The target is a bacterial DUF4188 domain-containing protein.

Target sequence: MASINPGRMTHRYDGELVVFHIGMTVNKWWRPDQWMPLMGDMPRMLRELSVDPESGLLGFTMLLGSRGPYLVQYWSSLEKLYAYASAPQQEHRPAWTRFNRRARKTPGAVGIWHETHVVERAETIYVATPPMGLPRATETVPVTSRHDRARARVADGRTRGPAPVS

Starting binder: KDKEFKKNFKKTFKSMSPEEKEDFMEFLLMFAKSIAENGDDEDEEFAKIFKEWIVMVLVVDADDDEEAEEFLEEFLEALEKQ

Modelled complex:
Amino acid sequence: MASINPGRMTHRYDGELVVFHIGMTVNKWWRPDQWMPLMGDMPRMLRELSVDPESGLLGFTMLLGSRGPYLVQYWSSLEKLYAYASAPQQEHRPAWTRFNRRARKTPGAVGIWHETHVVERAETIYVATPPMGLPRATETVPVTSRHDRARARVADGRTRGPAPVS
Amino acid sequence: KDKEFKKNFKKTFKSMSPEEKEDFMEFLLMFAKSIAENGDDEDEEFAKIFKEWIVMVLVVDADDDEEAEEFLEEFLEALEKQ
Repeated sequence: MASINPGRMTHRYDGELVVFHIGMTVNKWWRPDQWMPLMGDMPRMLRELSVDPESGLLGFTMLLGSRGPYLVQYWSSLEKLYAYASAPQQEHRPAWTRFNRRARKTPGAVGIWHETHVVERAETIYVATPPMGLPRATETVPVTSRHDRARARVADGRTRGPAPVS
Repeated sequence: KDKEFKKNFKKTFKSMSPEEKEDFMEFLLMFAKSIAENGDDEDEEFAKIFKEWIVMVLVVDADDDEEAEEFLEEFLEALEKQ
């Protein structure tokens, strides 16, 4: 059993923050030939990102949704996220290419989805939990009396937005 | 139904390349850790399903005793957190 952090914890992070959700829905569970390799592609992508210190990936959490696994990923840059996701022809990202290729070969058996959230403000609270979530991806710090309310945490939780774009 | 699924599951895993097998085994470990970290009461059904998947993988991949033992130990640790 993972150790818990006693007391009340929150995150500390003052850079650009993007939360990326990516997952799959297993629509035909009786067809493991169509979903098993896709499930393996997910940790391979994370391994590729984790060994690259310039990837922009801060951390992740794997979850099981009602229809299949998905990842909550924390990124330090929208530009870096899009560079990784938008370069399927680049051969140095083979797990991403393989994941998308396999998904296209599953007629209705597997759905894929993703959501990108550019974070303006973040408020977090963790009470007697193991290390998890945004603090695990950034920095875990104790809640102080100044931050004992969610409204105060939101006010101090501003992030640096992406550069203004054309 | 269940018998056909288990047959197809084992056939699929056996046909996967060594790299694909390693990736899928890592997925199972990540999932077991996720269940342990999230402690959801509704995950009981999924934990049972993944335990069966682990057993089927170990039966197919028995020739790698060290990796199988390490994987089983981590999976059992994750299940004890339920």

The structures and effects described here are computed predictions, and none has been verified by measurement.

## Step 1: Asp23 and Glu26

Taken together, Asp23 to Glu and Glu26 to His are predicted to strongly disfavor binding. In the starting binder, the current lead for now, both acids sit on helix 2. Asp23 forms salt bridges with the target's Arg44 and Arg47, while Glu26 pairs with Arg47 and rests against Pro43. The variant has no reliable docked structure. Losing the negative charge at 26 is a plausible cause, though the two substitutions cannot be separated.

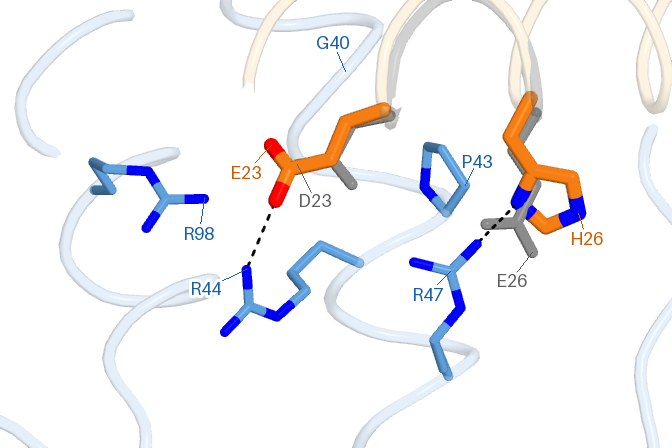
Asp23 to Glu and Glu26 to His near target Pro43, Arg44 and Arg47, with old side chains gray, new ones orange and target residues blue. Dashes in these pictures mark polar contacts in a single prediction; the description keeps to bonds found in a majority of the models.

## Step 2: Thr12

With Thr12 to Tyr, the binder is expected to bind much less avidly. Thr12, on helix 1, nestles against the target's Pro32, Asp33 and Met36 and hydrogen-bonds to the Asp33 backbone. The tyrosine variant cannot be placed with confidence, perhaps because a large ring does not fit this snug spot.

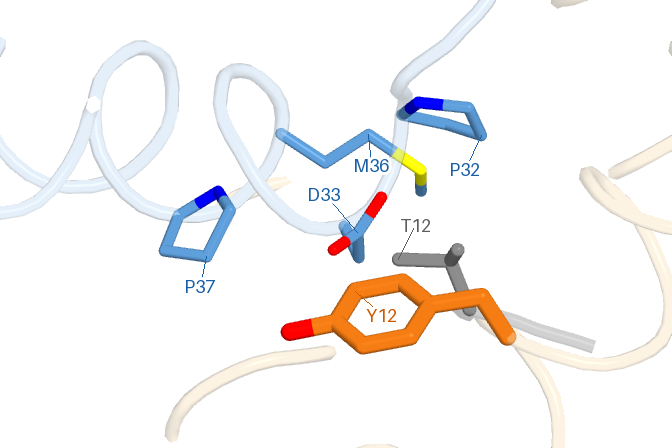
Thr12 to Tyr beside target Pro32, Asp33, Met36 and Pro37.

## Step 3: Phe13, Asp23, Met30 and Glu37

In the presence of Phe13 to Tyr, Asp23 to Glu, Met30 to Leu and Glu37 to Leu, predicted binding is diminished. Tyr13 keeps its predecessor's contact with the target's Met36. Glu23 still pairs with target Arg44, but trades Arg47 for Arg98 and comes near the like-charged Asp41.

Leu30 keeps only Met62 from the target patch that methionine covers, giving up Pro43, Leu46 and Phe60. Leu37 forfeits a salt bridge to target Arg136. Any of these losses could contribute.

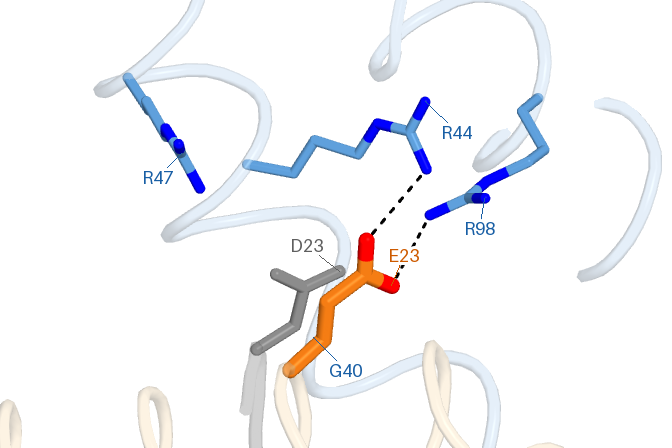
Asp23 to Glu among target Gly40, Arg44, Arg47 and Arg98.

## Step 4: Phe5, Phe9, Phe27 and Glu37

What the combination of Phe5 to Leu, Phe9 to Gln, Phe27 to Ile and Glu37 to Phe does to predicted binding is reduce it sharply. In the current lead, Phe5 and Phe9 lie against the target's Pro32 and Trp35, and Phe27 is surrounded by its Met39, Pro43, Met62 and Pro69. Stripping out these rings, along with Glu37's salt bridge, probably removes too much of the interface, and no dependable complex emerges.

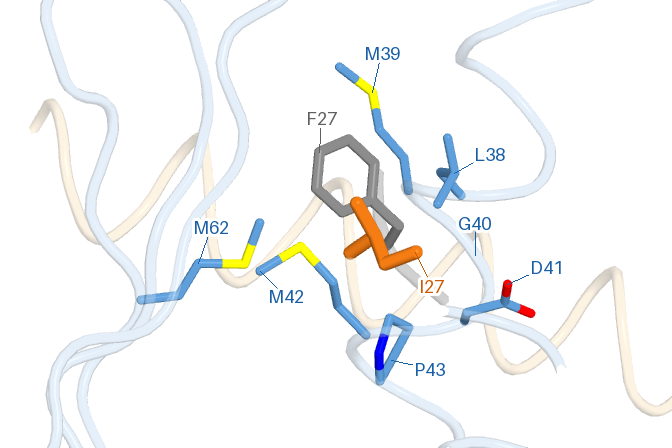
Phe27 to Ile near target Met39, Pro43 and Met62, with the variant overlaid on the earlier design's pose.

## Step 5: Met30

Taken on its own, Met30 to Ile is predicted to disfavor binding. Isoleucine still meets the target's Pro43 and Met62 but loses Leu46 and Phe60, while the binder's Phe31 picks up target Leu63. As with leucine earlier, a shorter, branched side chain seems unable to reach as far into this hydrophobic patch as flexible methionine does.

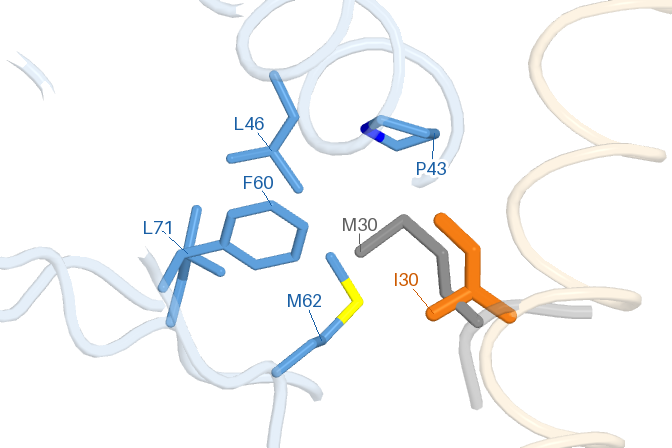
Met30 to Ile with target Pro43, Leu46, Phe60 and Met62.

## Step 6: Ile54

With Ile54 to Val, the binder may well bind more avidly, according to the prediction, and this variant becomes the current lead. Neither side chain at this helix 3 position makes lasting contact with the target. Elsewhere, the binder's Phe31 loses target Met62, and its Asp23 comes near target Asp41. These shifts do not explain the gain, which might arise from packing within the binder.

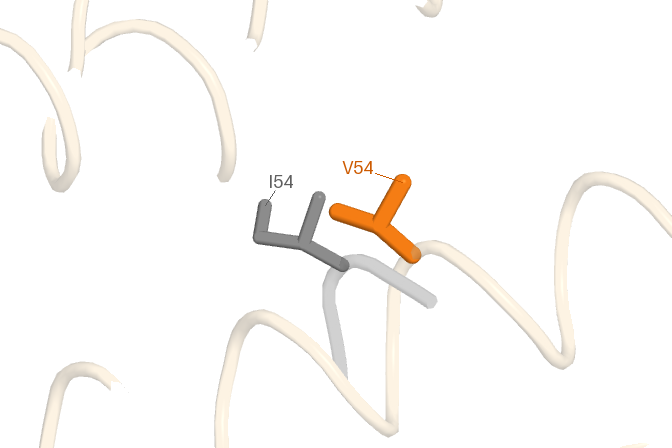
Ile54 to Val, with no target residue close enough to show.

## Step 7: Gln82

In the presence of Gln82 to Tyr, predicted binding appears unaffected, so the current lead stands. Gln82, the binder's last residue, shares a backbone hydrogen bond with the target's Met1, whereas tyrosine makes no persistent contact. That bond between chain ends seems to matter little.

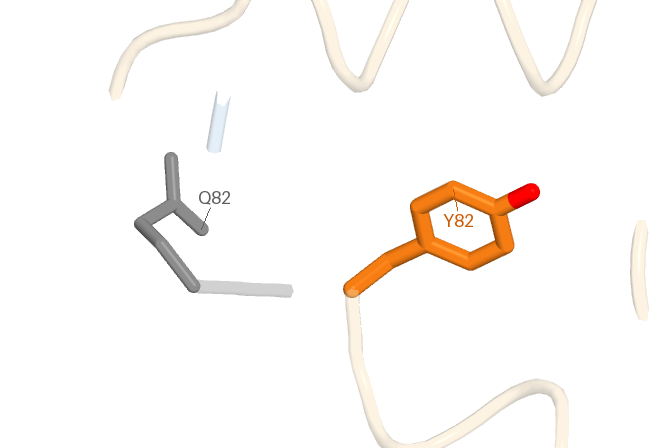
Gln82 to Tyr, with the old binder overlaid on the new pose and no target residue close enough to show.

## Step 8: Glu26

What the Glu26 to Lys variant does to predicted binding, relative to the current lead, is weaken it greatly. The salt bridge with the target's Arg47 gives way to two positive charges side by side, and the contact with its Pro43 disappears. This isolated charge reversal suggests that the site needs an acid, which also fits the histidine variant in step 1.

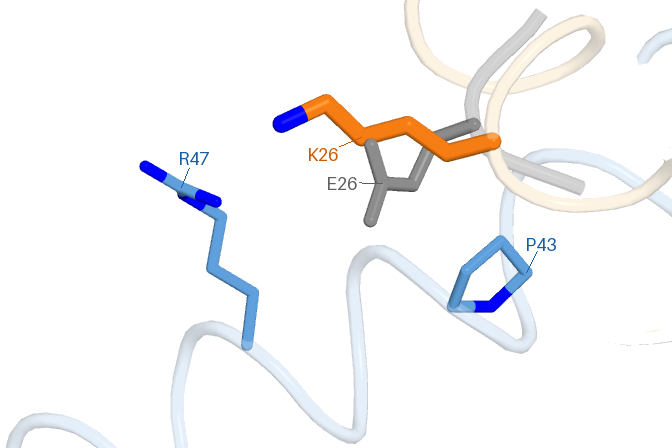
Glu26 to Lys beside target Pro43 and Arg47.

## Step 9: Gln82 again

Taken on its own, Gln82 to Met appears binding-neutral in the model and is not carried forward. The backbone bond to target Met1 is again lost. The binder's Glu22 gains a salt bridge with target Arg47 and its Phe31 regains target Met62, with no clear net benefit.

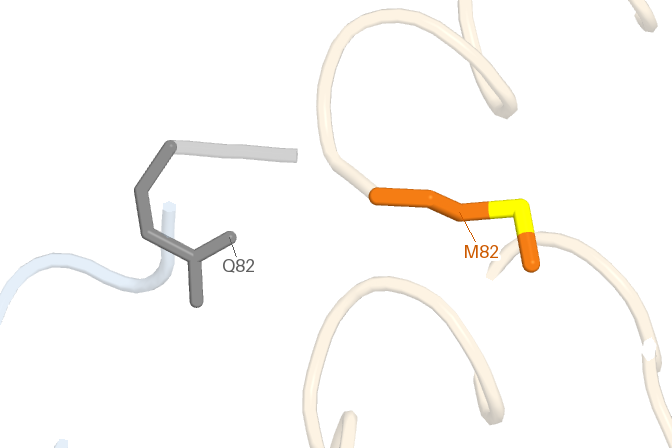
Gln82 to Met, with the old binder overlaid on the new pose and no target residue near enough to draw.

## Step 10: Phe5, Phe13, Phe27 and Met30

With Phe5 to Pro, Phe13 to Leu, Phe27 to Trp and Met30 to Gln, the binder is expected to bind far less avidly. All four original residues make hydrophobic contacts, and the variant finds no convincing position on the target. Proline may disturb helix 1, tryptophan may crowd the site between the target's Met39 and Pro69, and glutamine brings a polar amide to its Leu46 and Met62. Their individual shares are unknown.

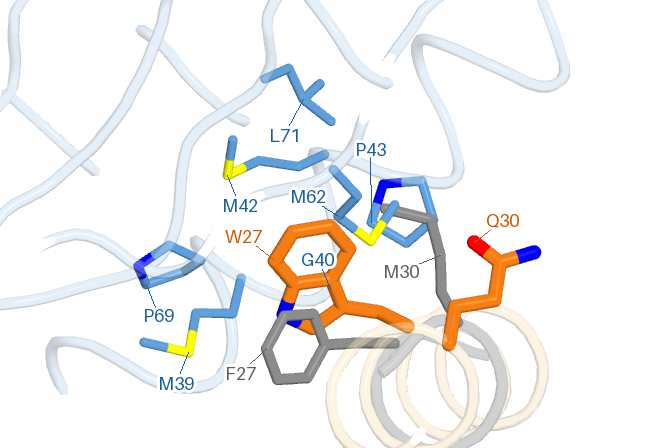
Phe27 to Trp and Met30 to Gln near target Met39, Pro43, Met62 and Pro69.

## Step 11: Asp23

In the presence of Asp23 to Leu, predicted binding is severely diminished, leaving no trustworthy docked structure. Asp23 lies against the target's Gly40 and forms a salt bridge with its Arg44. Leucine removes the possible repulsion from target Asp41, but it cannot pair with arginine, and that pairing seems to count for much more.

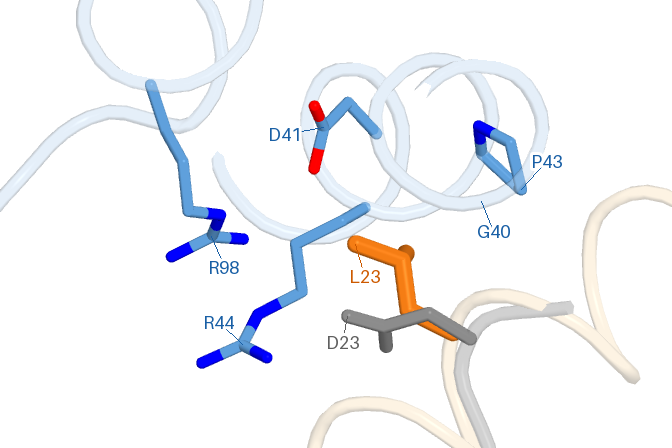
Asp23 to Leu near target Gly40, Asp41 and Arg44, with the variant overlaid on the earlier design's pose.

## Step 12: Phe24

What Phe24 to Ala does to predicted binding is reduce it drastically. The phenylalanine ring, on helix 2, lies across the target's Met36 and Met39, whose flexible, sulfur-containing side chains make good partners for aromatics. Alanine's methyl group would likely leave a hollow there, and the model no longer settles on a binding arrangement.

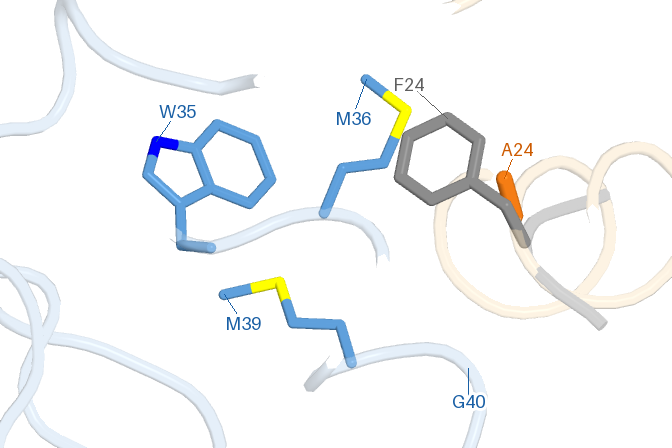
Phe24 to Ala with target Trp35, Met36 and Met39.

## Step 13: Thr12 and Phe27

Taken together, Thr12 to Asp and Phe27 to Val are predicted to disfavor binding heavily, and the complex becomes uncertain. Aspartate would put a negative charge beside the target's Asp33, where threonine offers a hydrogen bond. Valine is probably too small to span the target's Met39, Pro43, Met62 and Pro69. Either could be responsible.

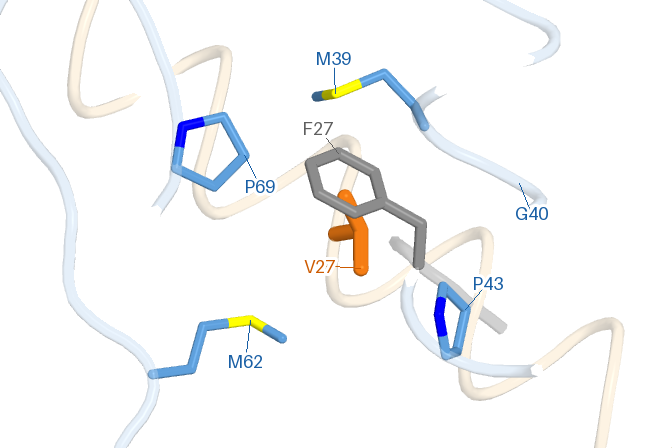
Phe27 to Val among target Met39, Pro43, Met62 and Pro69.

## Step 14: Phe13 and Met16

With Phe13 to Tyr and Met16 to Phe, the binder is expected to bind more avidly, and both substitutions join the current lead. In the loop after helix 1, Met16 touches only the target's Met36, while Phe16 also reaches Pro37. Tyr13 now just grazes Met36, and the binder's Thr12 loses target Pro32. The ring's wider coverage at 16 is a plausible source of the gain, but it is not tested alone.

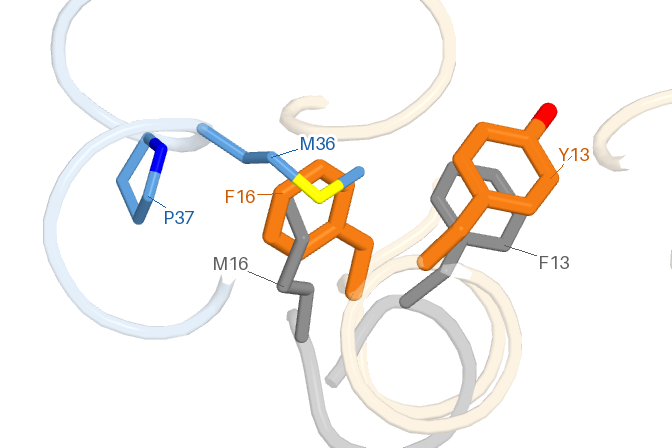
Met16 to Phe and Phe13 to Tyr beside target Met36 and Pro37.

## Step 15: Asn8, Glu26, Phe31 and Ala78

In the presence of Asn8 to Phe, Glu26 to Asp, Phe31 to Ala and Ala78 to Ile, predicted binding is enhanced, and all four are carried forward. On helix 1, Phe8 gives up asparagine's hydrogen bond to the target's Asp33 but spreads over its Arg31, Pro32 and Asp33. Asp26 preserves the contact with target Pro43 and the salt bridge to Arg47.

Ala31 largely withdraws from target Leu64, which the binder's Ile35 and Phe50 now meet, possibly using the space the ring vacates. Position 78, on helix 4, has no regular target contact before or after. No single substitution can claim the improvement.

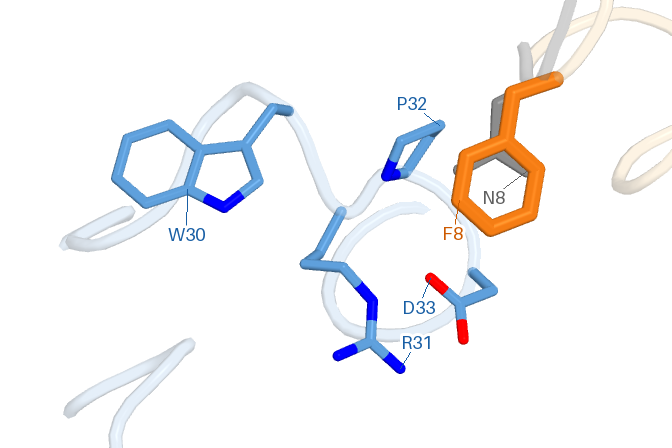
Asn8 to Phe with target Arg31, Pro32 and Asp33.

## Step 16: Ala36

What Ala36 to Ile does to predicted binding is reduce it, so the current lead stays. Neither residue at this helix 2 position consistently touches the target, and the contacts offer no explanation. Isoleucine's bulk or lower helix propensity might unsettle the binder itself.

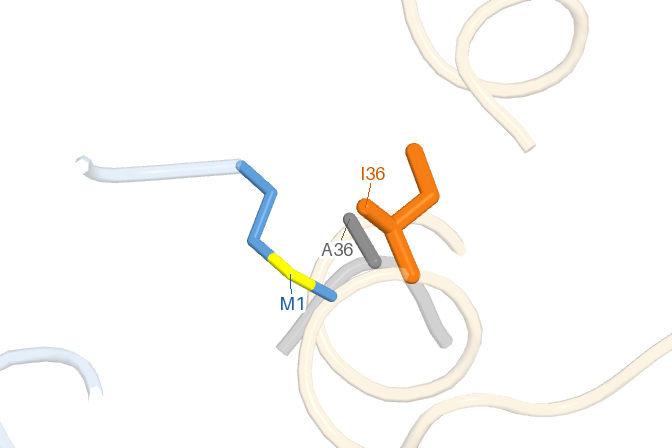
Ala36 to Ile, shown with target Met1.

## Step 17: Phe5

Taken on its own, Phe5 to Asn is predicted to disfavor binding and is not kept. Phenylalanine rests against the target's Pro32 and Trp35, whereas asparagine only brushes Trp30. The binder's Phe50 also loses target Leu64. A small polar amide is likely a poor match for these nonpolar rings.

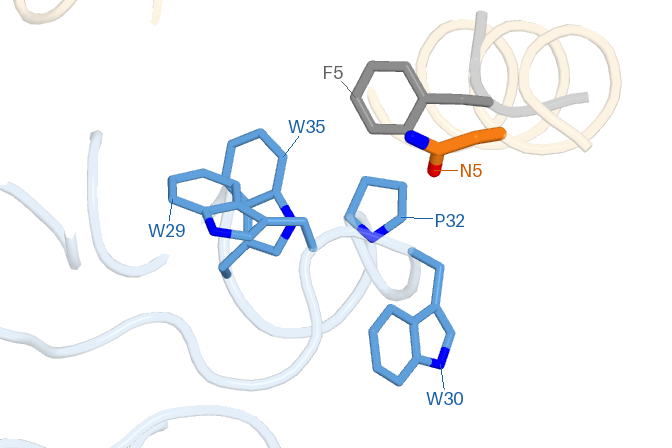
Phe5 to Asn near target Trp29, Trp30, Pro32 and Trp35.

## What this target wants

The best design overall comes from step 15, and its predicted binding is far better than that of the start. It carries Asn8 to Phe, Phe13 to Tyr, Met16 to Phe, Glu26 to Asp, Phe31 to Ala, Ile54 to Val and Ala78 to Ile.

Final binder: KDKEFKKFFKKTYKSFSPEEKEDFMDFLLMAAKSIAENGDDEDEEFAKIFKEWVVMVLVVDADDDEEAEEFLEEFLEILEKQ

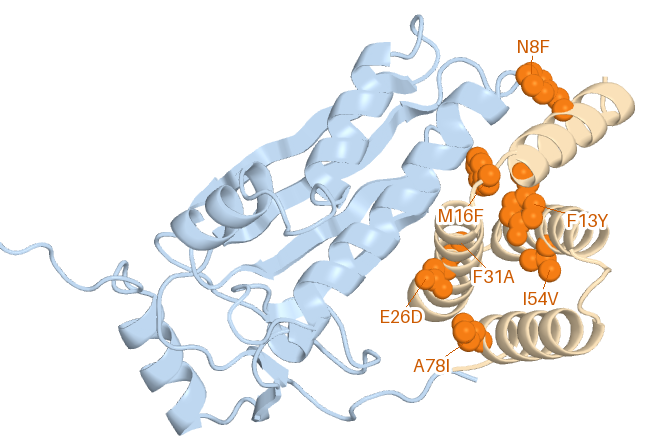
The whole final complex, with the target pale blue, the binder pale orange and side chains that differ from the start as orange spheres.

The predictions favor aromatic cover for the target's surface from Pro32 to Met39, supplied by the binder's Phe5, Phe8, Phe9, Phe16, Phe24 and Trp53, with a compact threonine at 12. Further along, they favor Phe27 between target Met39 and Pro69, and a long, flexible Met30 reaching target Leu46 and Met62. The evidence is most direct for binder positions 5, 12, 24 and 30, each changed alone.

They also favor acids facing the target's arginines, above all Asp23 at Arg44 and either Asp or Glu at 26 for Arg47. The binder's Glu19, Glu20, Glu22 and Glu37 add further salt bridges. Its last residue tolerates change, and position 31 can be small when neighbors cover target Leu64.

On these predictions, avoid small or polar replacements for Phe5 and Phe24, branched side chains at 30, a bulky ring at 12, and loss or reversal of the negative charge at 23 and 26. Positions off the interface deserve care too, since the model prefers valine at 54 and alanine at 36 over isoleucine.